Client: The target is the lactose/cellobiose-specific IIB subunit of a PTS system from Anaerofustis stercorihominis: MSKHINIVVSCGTGMATSTIVEQEIKQILKEENINASIIKCSTMALDSNLENADVVFLSTNYKLPDTVKWMSVFSLISGINEDEERDKIRKLLHEVSDS

My starting antibody Fv is: VH: QVQLVQSGAEVKKPGASVKVSCKASGYTSSYLIINWVRQAPGQGLEWMGWISLRRGLTNYAQKVQGRVTMTADTSTSTAYMDLRSLRSDDTAVYYCAREFFPSGDDEEYGMDVWGQGTTVTVSS VL: DIVMTQTPLSLSVTPGQPASISCKSSQSVLEKNTFIEIYWYLQKPGQPPQLLIYEISKRFSGVPDRFSGSGSGTDFTLKISRVEAEDVGIYYCMQTNPTSMTFGQGTKVEIK

Predicted complex (target, then binder):
Amino acid sequence: MSKHINIVVSCGTGMATSTIVEQEIKQILKEENINASIIKCSTMALDSNLENADVVFLSTNYKLPDTVKWMSVFSLISGINEDEERDKIRKLLHEVSDS
Amino acid sequence: QVQLVQSGAEVKKPGASVKVSCKASGYTSSYLIINWVRQAPGQGLEWMGWISLRRGLTNYAQKVQGRVTMTADTSTSTAYMDLRSLRSDDTAVYYCAREFFPSGDDEEYGMDVWGQGTTVTVSS
Amino acid sequence: DIVMTQTPLSLSVTPGQPASISCKSSQSVLEKNTFIEIYWYLQKPGQPPQLLIYEISKRFSGVPDRFSGSGSGTDFTLKISRVEAEDVGIYYCMQTNPTSMTFGQGTKVEIK
Repeated sequence: MSKHINIVVSCGTGMATSTIVEQEIKQILKEENINASIIKCSTMALDSNLENADVVFLSTNYKLPDTVKWMSVFSLISGINEDEERDKIRKLLHEVSDS
Repeated sequence: QVQLVQSGAEVKKPGASVKVSCKASGYTSSYLIINWVRQAPGQGLEWMGWISLRRGLTNYAQKVQGRVTMTADTSTSTAYMDLRSLRSDDTAVYYCAREFFPSGDDEEYGMDVWGQGTTVTVSS
Repeated sequence: DIVMTQTPLSLSVTPGQPASISCKSSQSVLEKNTFIEIYWYLQKPGQPPQLLIYEISKRFSGVPDRFSGSGSGTDFTLKISRVEAEDVGIYYCMQTNPTSMTFGQGTKVEIK
């Protein structure tokens, strides 16, 4: 049984882009049968949300400490290399969920 | 450069429906997000919702939820806004506008390209 | 929904003089776990709106440097350092968050 994981999504301030990222991550979680909660925040609020985060998805160039598991999700917005990047997202989510 | 061209003016009776089109030209990105914004005569701007053309994902303003449907035809890069059960206070100019999210750039500019507007008049 | 309140609603300016437009949001952009961003648009007579300022203070491409945006919390300002004839129109502030967009009422700027 996989553990519940806490996901932080930090996108730019565009309304559609943050919704697209959140919906795509929710779809992946459903397909992979992973139990998770998602918190969306601005880059300004990101540091205060790291304490309880199991993984962070970014669409910005914000620099995170090496102790944080994170991945860029800009591919979900741009579409560039999307299939490959979705596979990486799946692998990261399972790594976090199964540990 | 993206240009948005909208369908022509419409005159409708209360209770009818209207479907406004918005065709993007010069588009080179895989993803296009179209917002719909309306403006009643002498009034300000009111956001109605957006659609992601590629994903078909939509988000509607609460005020029009249940009466609006936004669709897209990706083969022609055209977005549509269908407003049902028209009332006289739906008389407005309806704009489509692109929400820009650049490939390889972290800047999000909001609605940077607007269509010319479509006048919809609802009168008995 | 977040309400955006603009003042003044109308402004008559001598050419070459400064203009200042205030926009107040019903919710602070400083709140934790929020995606609230502020934009300014100009609608010239007979034209669709055009983007002037994004992310509170950043000028969009091609916008003259006489336009500046500032603010934080709930209070935001658009300034025009020297109003020109081409600046006539209705100015709107707008907020975005993940679920909605809301415009201010608009400020009509005229040359006297």

How does it sit?

Consultant: Numbering sequentially along each chain, heavy Ile33, Trp50, Ser52 and Leu57 cover the target helix around Ala16, Thr19 and Ile20. Heavy Trp47 and light Met101 meet target Met15, while heavy Glu108 hydrogen-bonds to the preceding loop. Heavy Arg54 and Arg55 form salt bridges with target Glu82, and the light chain reaches target Lys40 to Ser42. All structures and effects here are computed, with no experimental confirmation.

Client: What does light Thr96Ile do?

Consultant: The predicted effect is neutral. In CDR-L3, threonine grazes target Thr13, whereas isoleucine rests against Met15. That hydrophobic pairing brings no evident benefit, so the starting design remains the current lead.

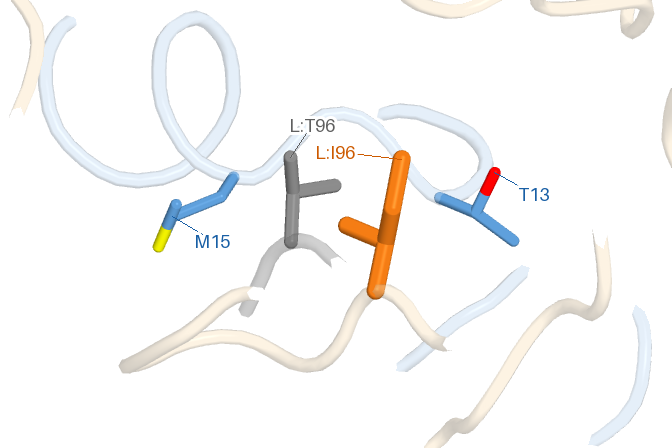
Light Thr96Ile near target Thr13 and Met15, with the old side chain gray, the new one orange and target residues blue. In every panel, a dashed line is a polar contact in that particular model; the description keeps to bonds found in a majority of the models.

Client: And heavy Ile33Val with light Phe35Leu/Thr99Ser?

Consultant: The modelled interaction holds steady, and the lead stays. In CDR-H1, the shorter heavy Val33 keeps target Ala16 but loses Ile20. In CDR-L1, light Leu35 trades target Cys11 for Lys40, and light position 99 still only brushes target Met15.

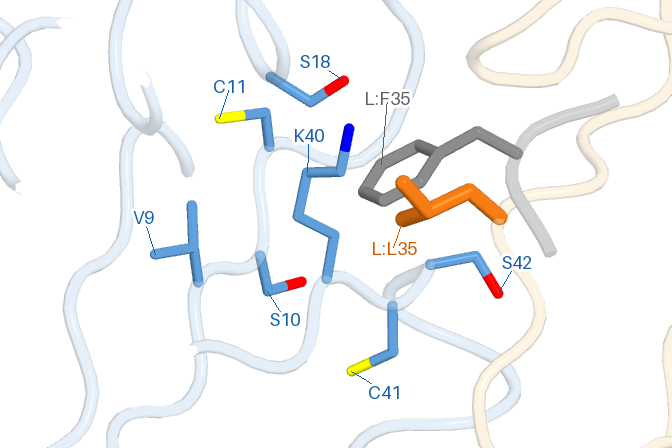
Light Phe35Leu beside target Cys11, Lys40, Cys41 and Ser42.

Client: What about heavy Ser52Thr/Arg54Met/Ser103Ala?

Consultant: This variant is far less likely to bind, by the model. In the lead's CDR-H2, Ser52 lies against target Ile20 and Arg54 pairs with target Glu82, while heavy Ser103 is peripheral. Crowding or lost charge might matter, but the variant cannot be placed reliably, leaving the cause open.

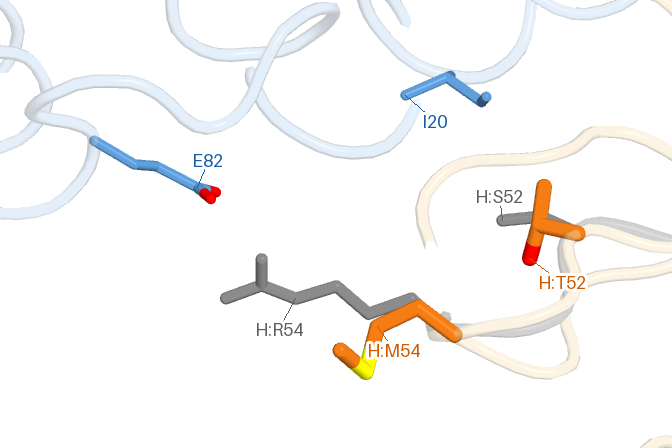
Heavy Arg54Met and Ser52Thr near target Ile20 and Glu82, with the variant laid onto the earlier design's pose.

Client: How does heavy Ile33Val/Asp106Ser with light Phe35Val fare?

Consultant: There is no real predicted change. Both valines shift contacts much as the earlier valine and leucine do. Heavy Ser106 gives up the aspartate's contact with target Thr60 and backbone bond to Asn61, while light Leu30 gains target Met44. Gains may offset losses, and nothing is kept.

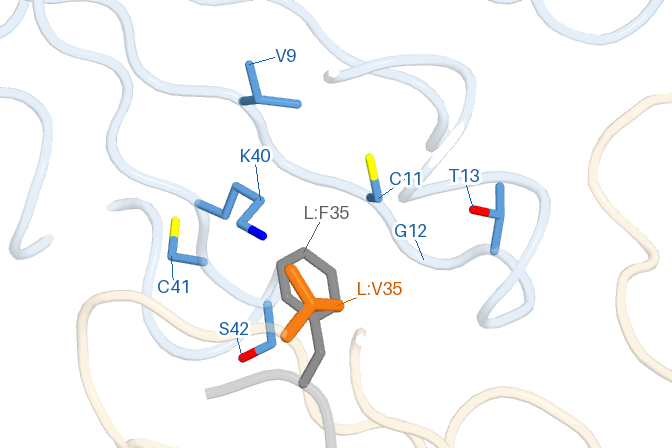
Light Phe35Val beside target Cys11, Lys40, Cys41 and Ser42.

Client: And heavy Ser52Leu/Asn59Ile with light Thr99Tyr?

Consultant: The predicted effect is negative. Larger side chains replace the serine against target Ile20 and the residues skirting target Met15. They may not fit, though without a trustworthy modelled arrangement none can be singled out.

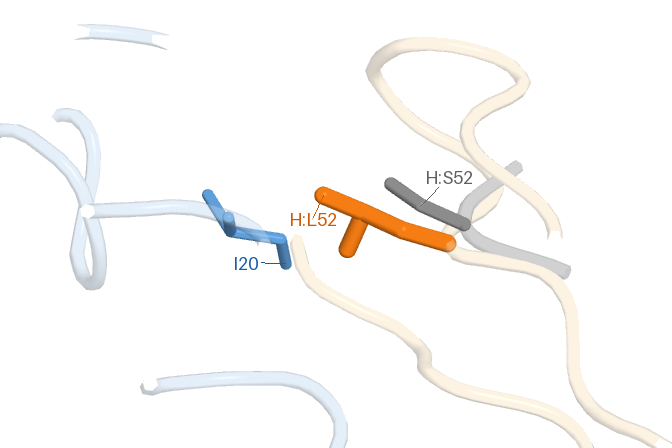
Heavy Ser52Leu near target Ile20, with the variant laid onto the earlier design's pose.

Client: What follows from heavy Tyr31Arg/Glu99Ile with light Glu55Tyr?

Consultant: A large predicted loss. In the lead, heavy Tyr31 covers target Ile77 to Gly79 and hydrogen-bonds to Glu82, heavy Glu99 bonds to the target Met15 backbone, and light Glu55 skims target Thr13. Isoleucine's side chain cannot hydrogen-bond, which may contribute, but the variant's placement is too uncertain to tell.

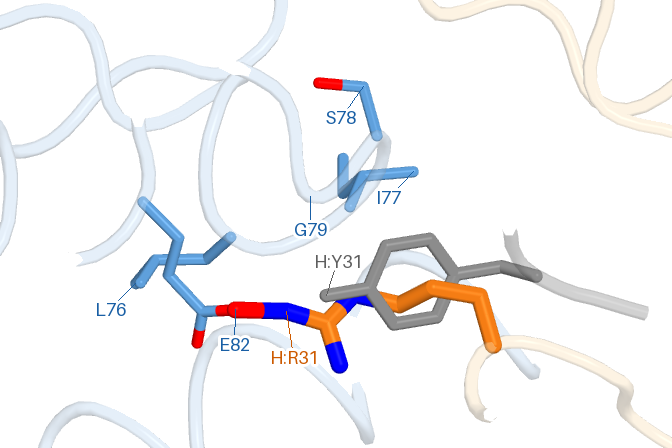
Heavy Tyr31Arg near target Leu76 to Gly79 and Glu82.

Client: What about light Glu37Val?

Consultant: The modelled interaction gets stronger, making this the current lead. In CDR-L1, glutamate hardly reaches target Thr13, while valine settles against it. Light Phe35 also gains that threonine, and light Thr96 gains target Met15. A compact nonpolar group probably suits this uncharged loop better than a carboxylate.

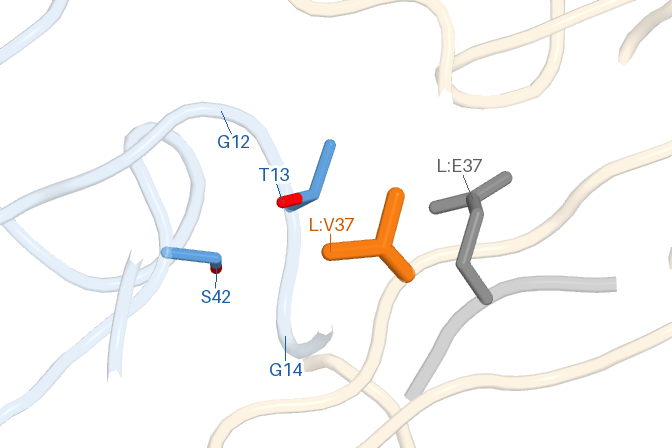
Light Glu37Val beside target Gly12, Thr13, Gly14 and Ser42.

Client: And light Ile36Val/Val37Pro on top of that?

Consultant: A predicted loss, so the lead stands. Light position 36 stays marginal and Pro37 still meets target Thr13, but heavy Glu108 loses hydrogen bonds to target Gly12 and Ser59. Proline's constrained backbone may disturb the surroundings, although its effect is not isolated.

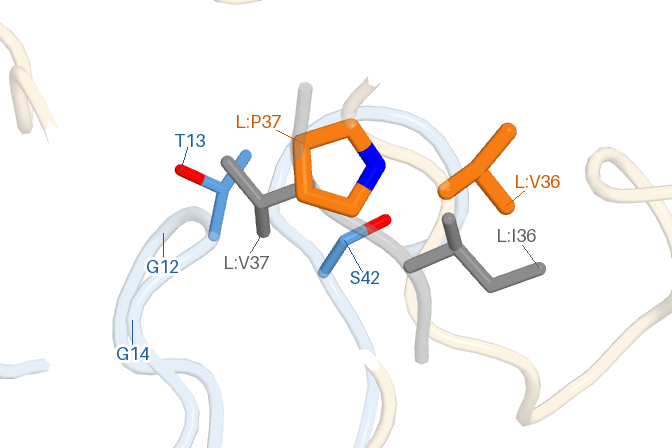
Light Val37Pro and Ile36Val near target Gly12, Thr13, Gly14 and Ser42.

Client: How about heavy Glu108Asp with light Ile36Ser/Thr96Ile?

Consultant: The predicted effect is positive, and this becomes the current lead. In CDR-H3, the shorter Asp108 lies against target Gly12 and Thr13, keeping the Thr13 backbone bond but dropping those to Gly12, Thr17 and Ser59. Heavy Pro102 and Gly104 gain backbone bonds to target Ser59 and Asn61, respectively. Light Ser36 makes no lasting contact, and Ile96 keeps target Met15 while losing threonine's bond to Gly14. CDR-H3 may sit better, but the credit belongs to the combination.

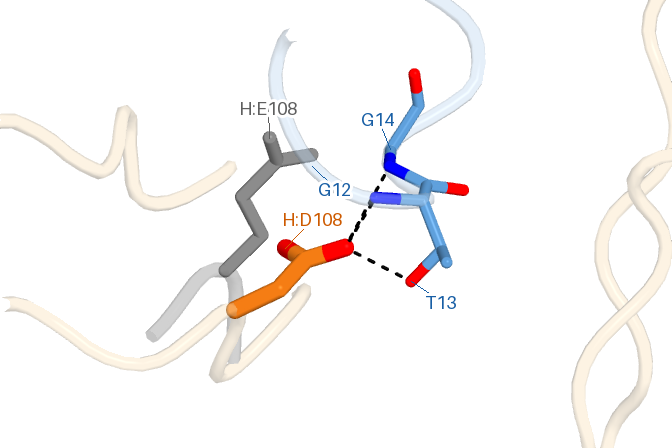
Heavy Glu108Asp beside target Gly12, Thr13 and Gly14, with the old binder laid onto the new pose.

Client: What does heavy Phe101Val/Asp106Gln do?

Consultant: It is more likely to bind, by the model, and takes over as the current lead. Val101 retains target Thr17 and Phe74 but releases Ser59 and Ile77, while position 106 remains at the fringe of target Thr60. Heavy Asp105 gains target Asn61, and light Ile56 gains target Met44. Less bulk or less negative charge could help, though the contacts offer no clear explanation.

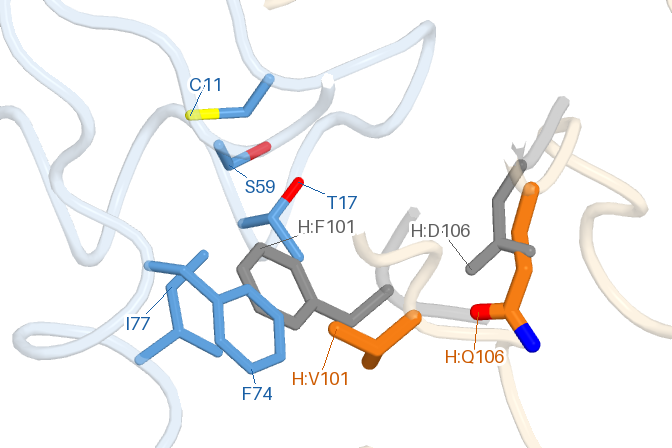
Heavy Phe101Val and Asp106Gln with target Thr17, Ser59, Phe74 and Ile77.

Client: And light Phe35Tyr/Tyr39Thr?

Consultant: The modelled interaction gets much weaker. Light position 35 moves from target Ala45 to Thr13, Ser42 and Met44, while Thr39 loses the tyrosine's hydrogen bond to target Thr13. Heavy Asp108 also loses its backbone bond there. Disrupted bonding around that threonine is a plausible cause, but either mutation could be responsible.

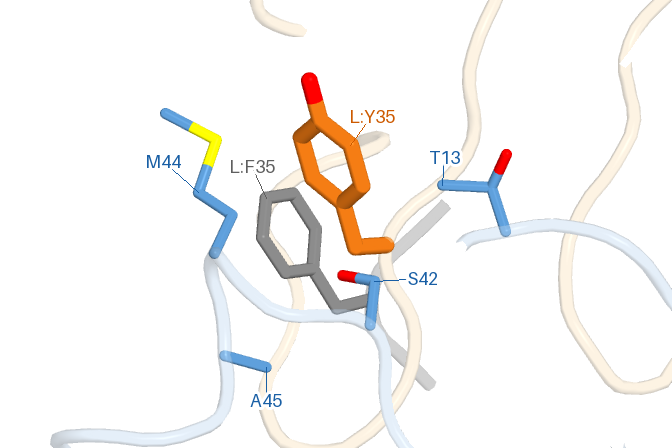
Light Phe35Tyr near target Thr13, Ser42, Met44 and Ala45.

Client: What about light Asn33His?

Consultant: The prediction is essentially unchanged, so the lead stays. This CDR-L1 asparagine only brushes target Ile39, Lys40 and Asn49. Histidine extends to Cys41 and Ala45 just as loosely, which may be why it adds nothing.

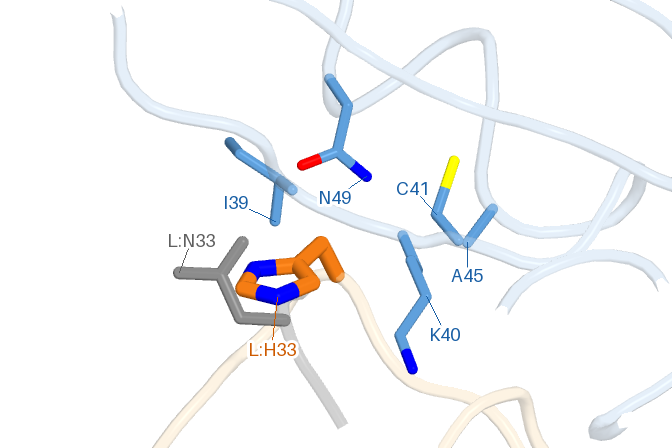
Light Asn33His near target Ile39, Lys40, Cys41, Ala45 and Asn49.

Client: And heavy Tyr31Met/Gly104His with light Pro98Phe?

Consultant: This variant is less likely to bind, by the model. Heavy Met31 loses target Ile77, and heavy His104 loses glycine's backbone bond to target Asn61. Light Phe98 reaches target Ser18 but lacks proline's backbone bond to Lys40. The added bulk may disturb backbone pairing, though the mutations cannot be separated.

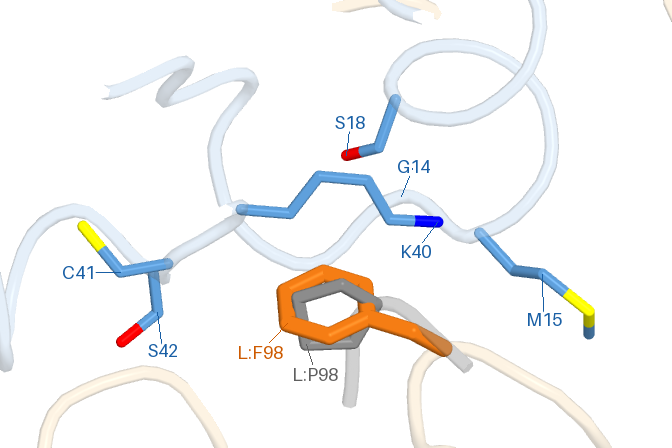
Light Pro98Phe near target Ser18, Lys40 and Cys41.

Client: How does heavy Ile33Arg fare?

Consultant: The predicted effect is strongly negative. Isoleucine sits against target Ala16, and with arginine the model finds no dependable arrangement. Since valine is tolerated in earlier combinations, this nonpolar spot probably accepts a small hydrophobic side chain but not a long, charged one.

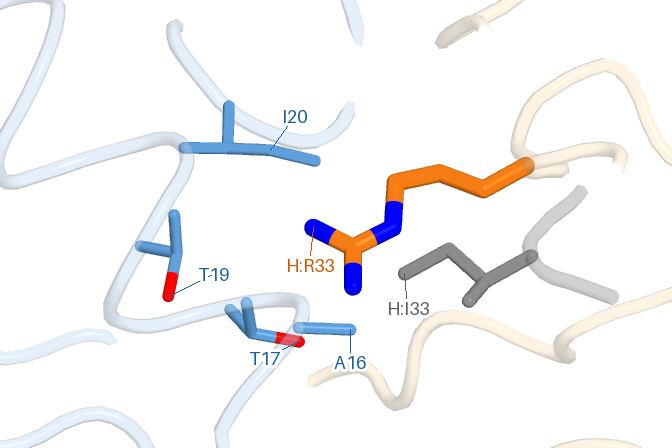
Heavy Ile33Arg near target Ala16, Thr17, Thr19 and Ile20.

Client: What about heavy Asn59Tyr?

Consultant: Neither a predicted gain nor a loss, and it is not kept. In CDR-H2, tyrosine turns a glancing touch on target Met15 into a fuller contact, while light Ile96 loses target Gly14. That methionine may already be adequately covered.

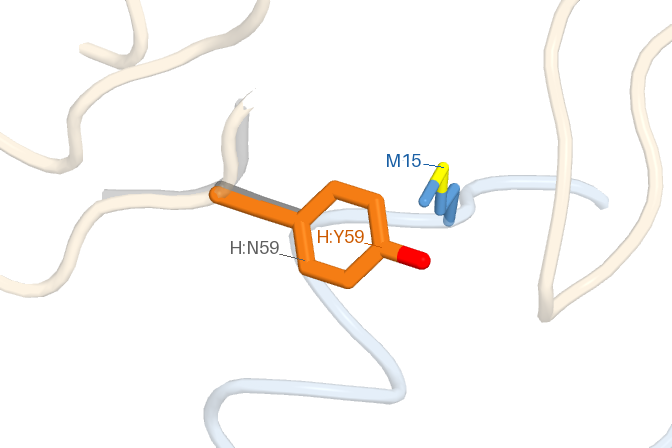
Heavy Asn59Tyr beside target Met15.

Client: And heavy Arg54Leu?

Consultant: The modelled interaction stays about level. Leucine keeps target Ser78 but loses Gly79 and the Glu82 salt bridge, while heavy Ile33 and Trp50 gain target Ile20. The bridge seems dispensable, perhaps because heavy Arg55 can also pair with Glu82. Lost charge alone is therefore a doubtful explanation for the earlier variant containing Arg54Met.

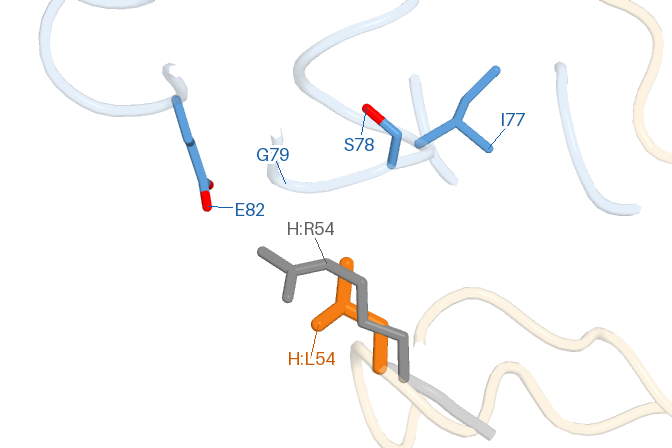
Heavy Arg54Leu near target Ile77, Ser78, Gly79 and Glu82.

Client: Which design is best overall?

Consultant: The current lead, carrying heavy Phe101Val/Asp106Gln/Glu108Asp and light Ile36Ser/Glu37Val/Thr96Ile. It is far more likely to bind than the start, by the model, and its interface is confidently predicted. Its sequence is: VH: QVQLVQSGAEVKKPGASVKVSCKASGYTSSYLIINWVRQAPGQGLEWMGWISLRRGLTNYAQKVQGRVTMTADTSTSTAYMDLRSLRSDDTAVYYCAREFVPSGDQEDYGMDVWGQGTTVTVSS VL: DIVMTQTPLSLSVTPGQPASISCKSSQSVLEKNTFSVIYWYLQKPGQPPQLLIYEISKRFSGVPDRFSGSGSGTDFTLKISRVEAEDVGIYYCMQINPTSMTFGQGTKVEIK

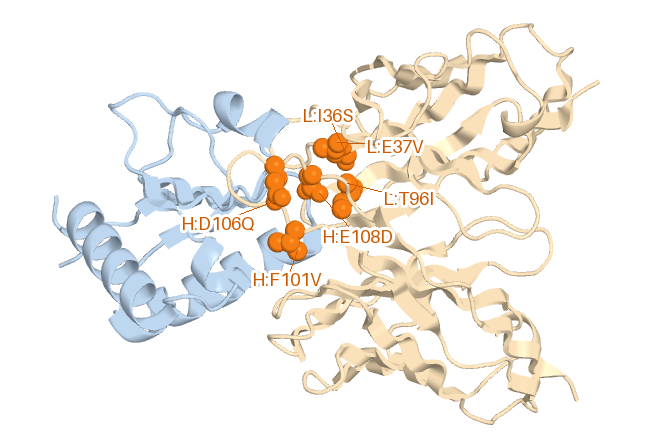
The whole final complex, with the target pale blue, the binder pale orange and side chains that differ from the start as orange spheres.

Client: So what does this target want from a binder?

Consultant: The predictions favor nonpolar cover over target Met15, Ala16, Thr19 and Ile20, supplied by heavy Ile33, Trp47, Trp50 and Leu57 and light Ile96. Around target Thr13, they favor a compact hydrophobic residue at light 37, with hydrogen bonds from light Tyr39 and heavy Asp108. Heavy Tyr31 and Val101 cover target Phe74, heavy Arg55 pairs with target Glu24 and Glu82, and heavy Gly104 and light Pro98 make backbone bonds to target Asn61 and Lys40, respectively.

The clearest things to avoid are arginine at heavy 33 and glutamate at light 37. Enlarging heavy Ser52 or Gly104, or replacing heavy Tyr31 or light Tyr39, also looks risky, though only from combined mutations. Light 33 and heavy 54 and 59 tolerate some change without predicted benefit.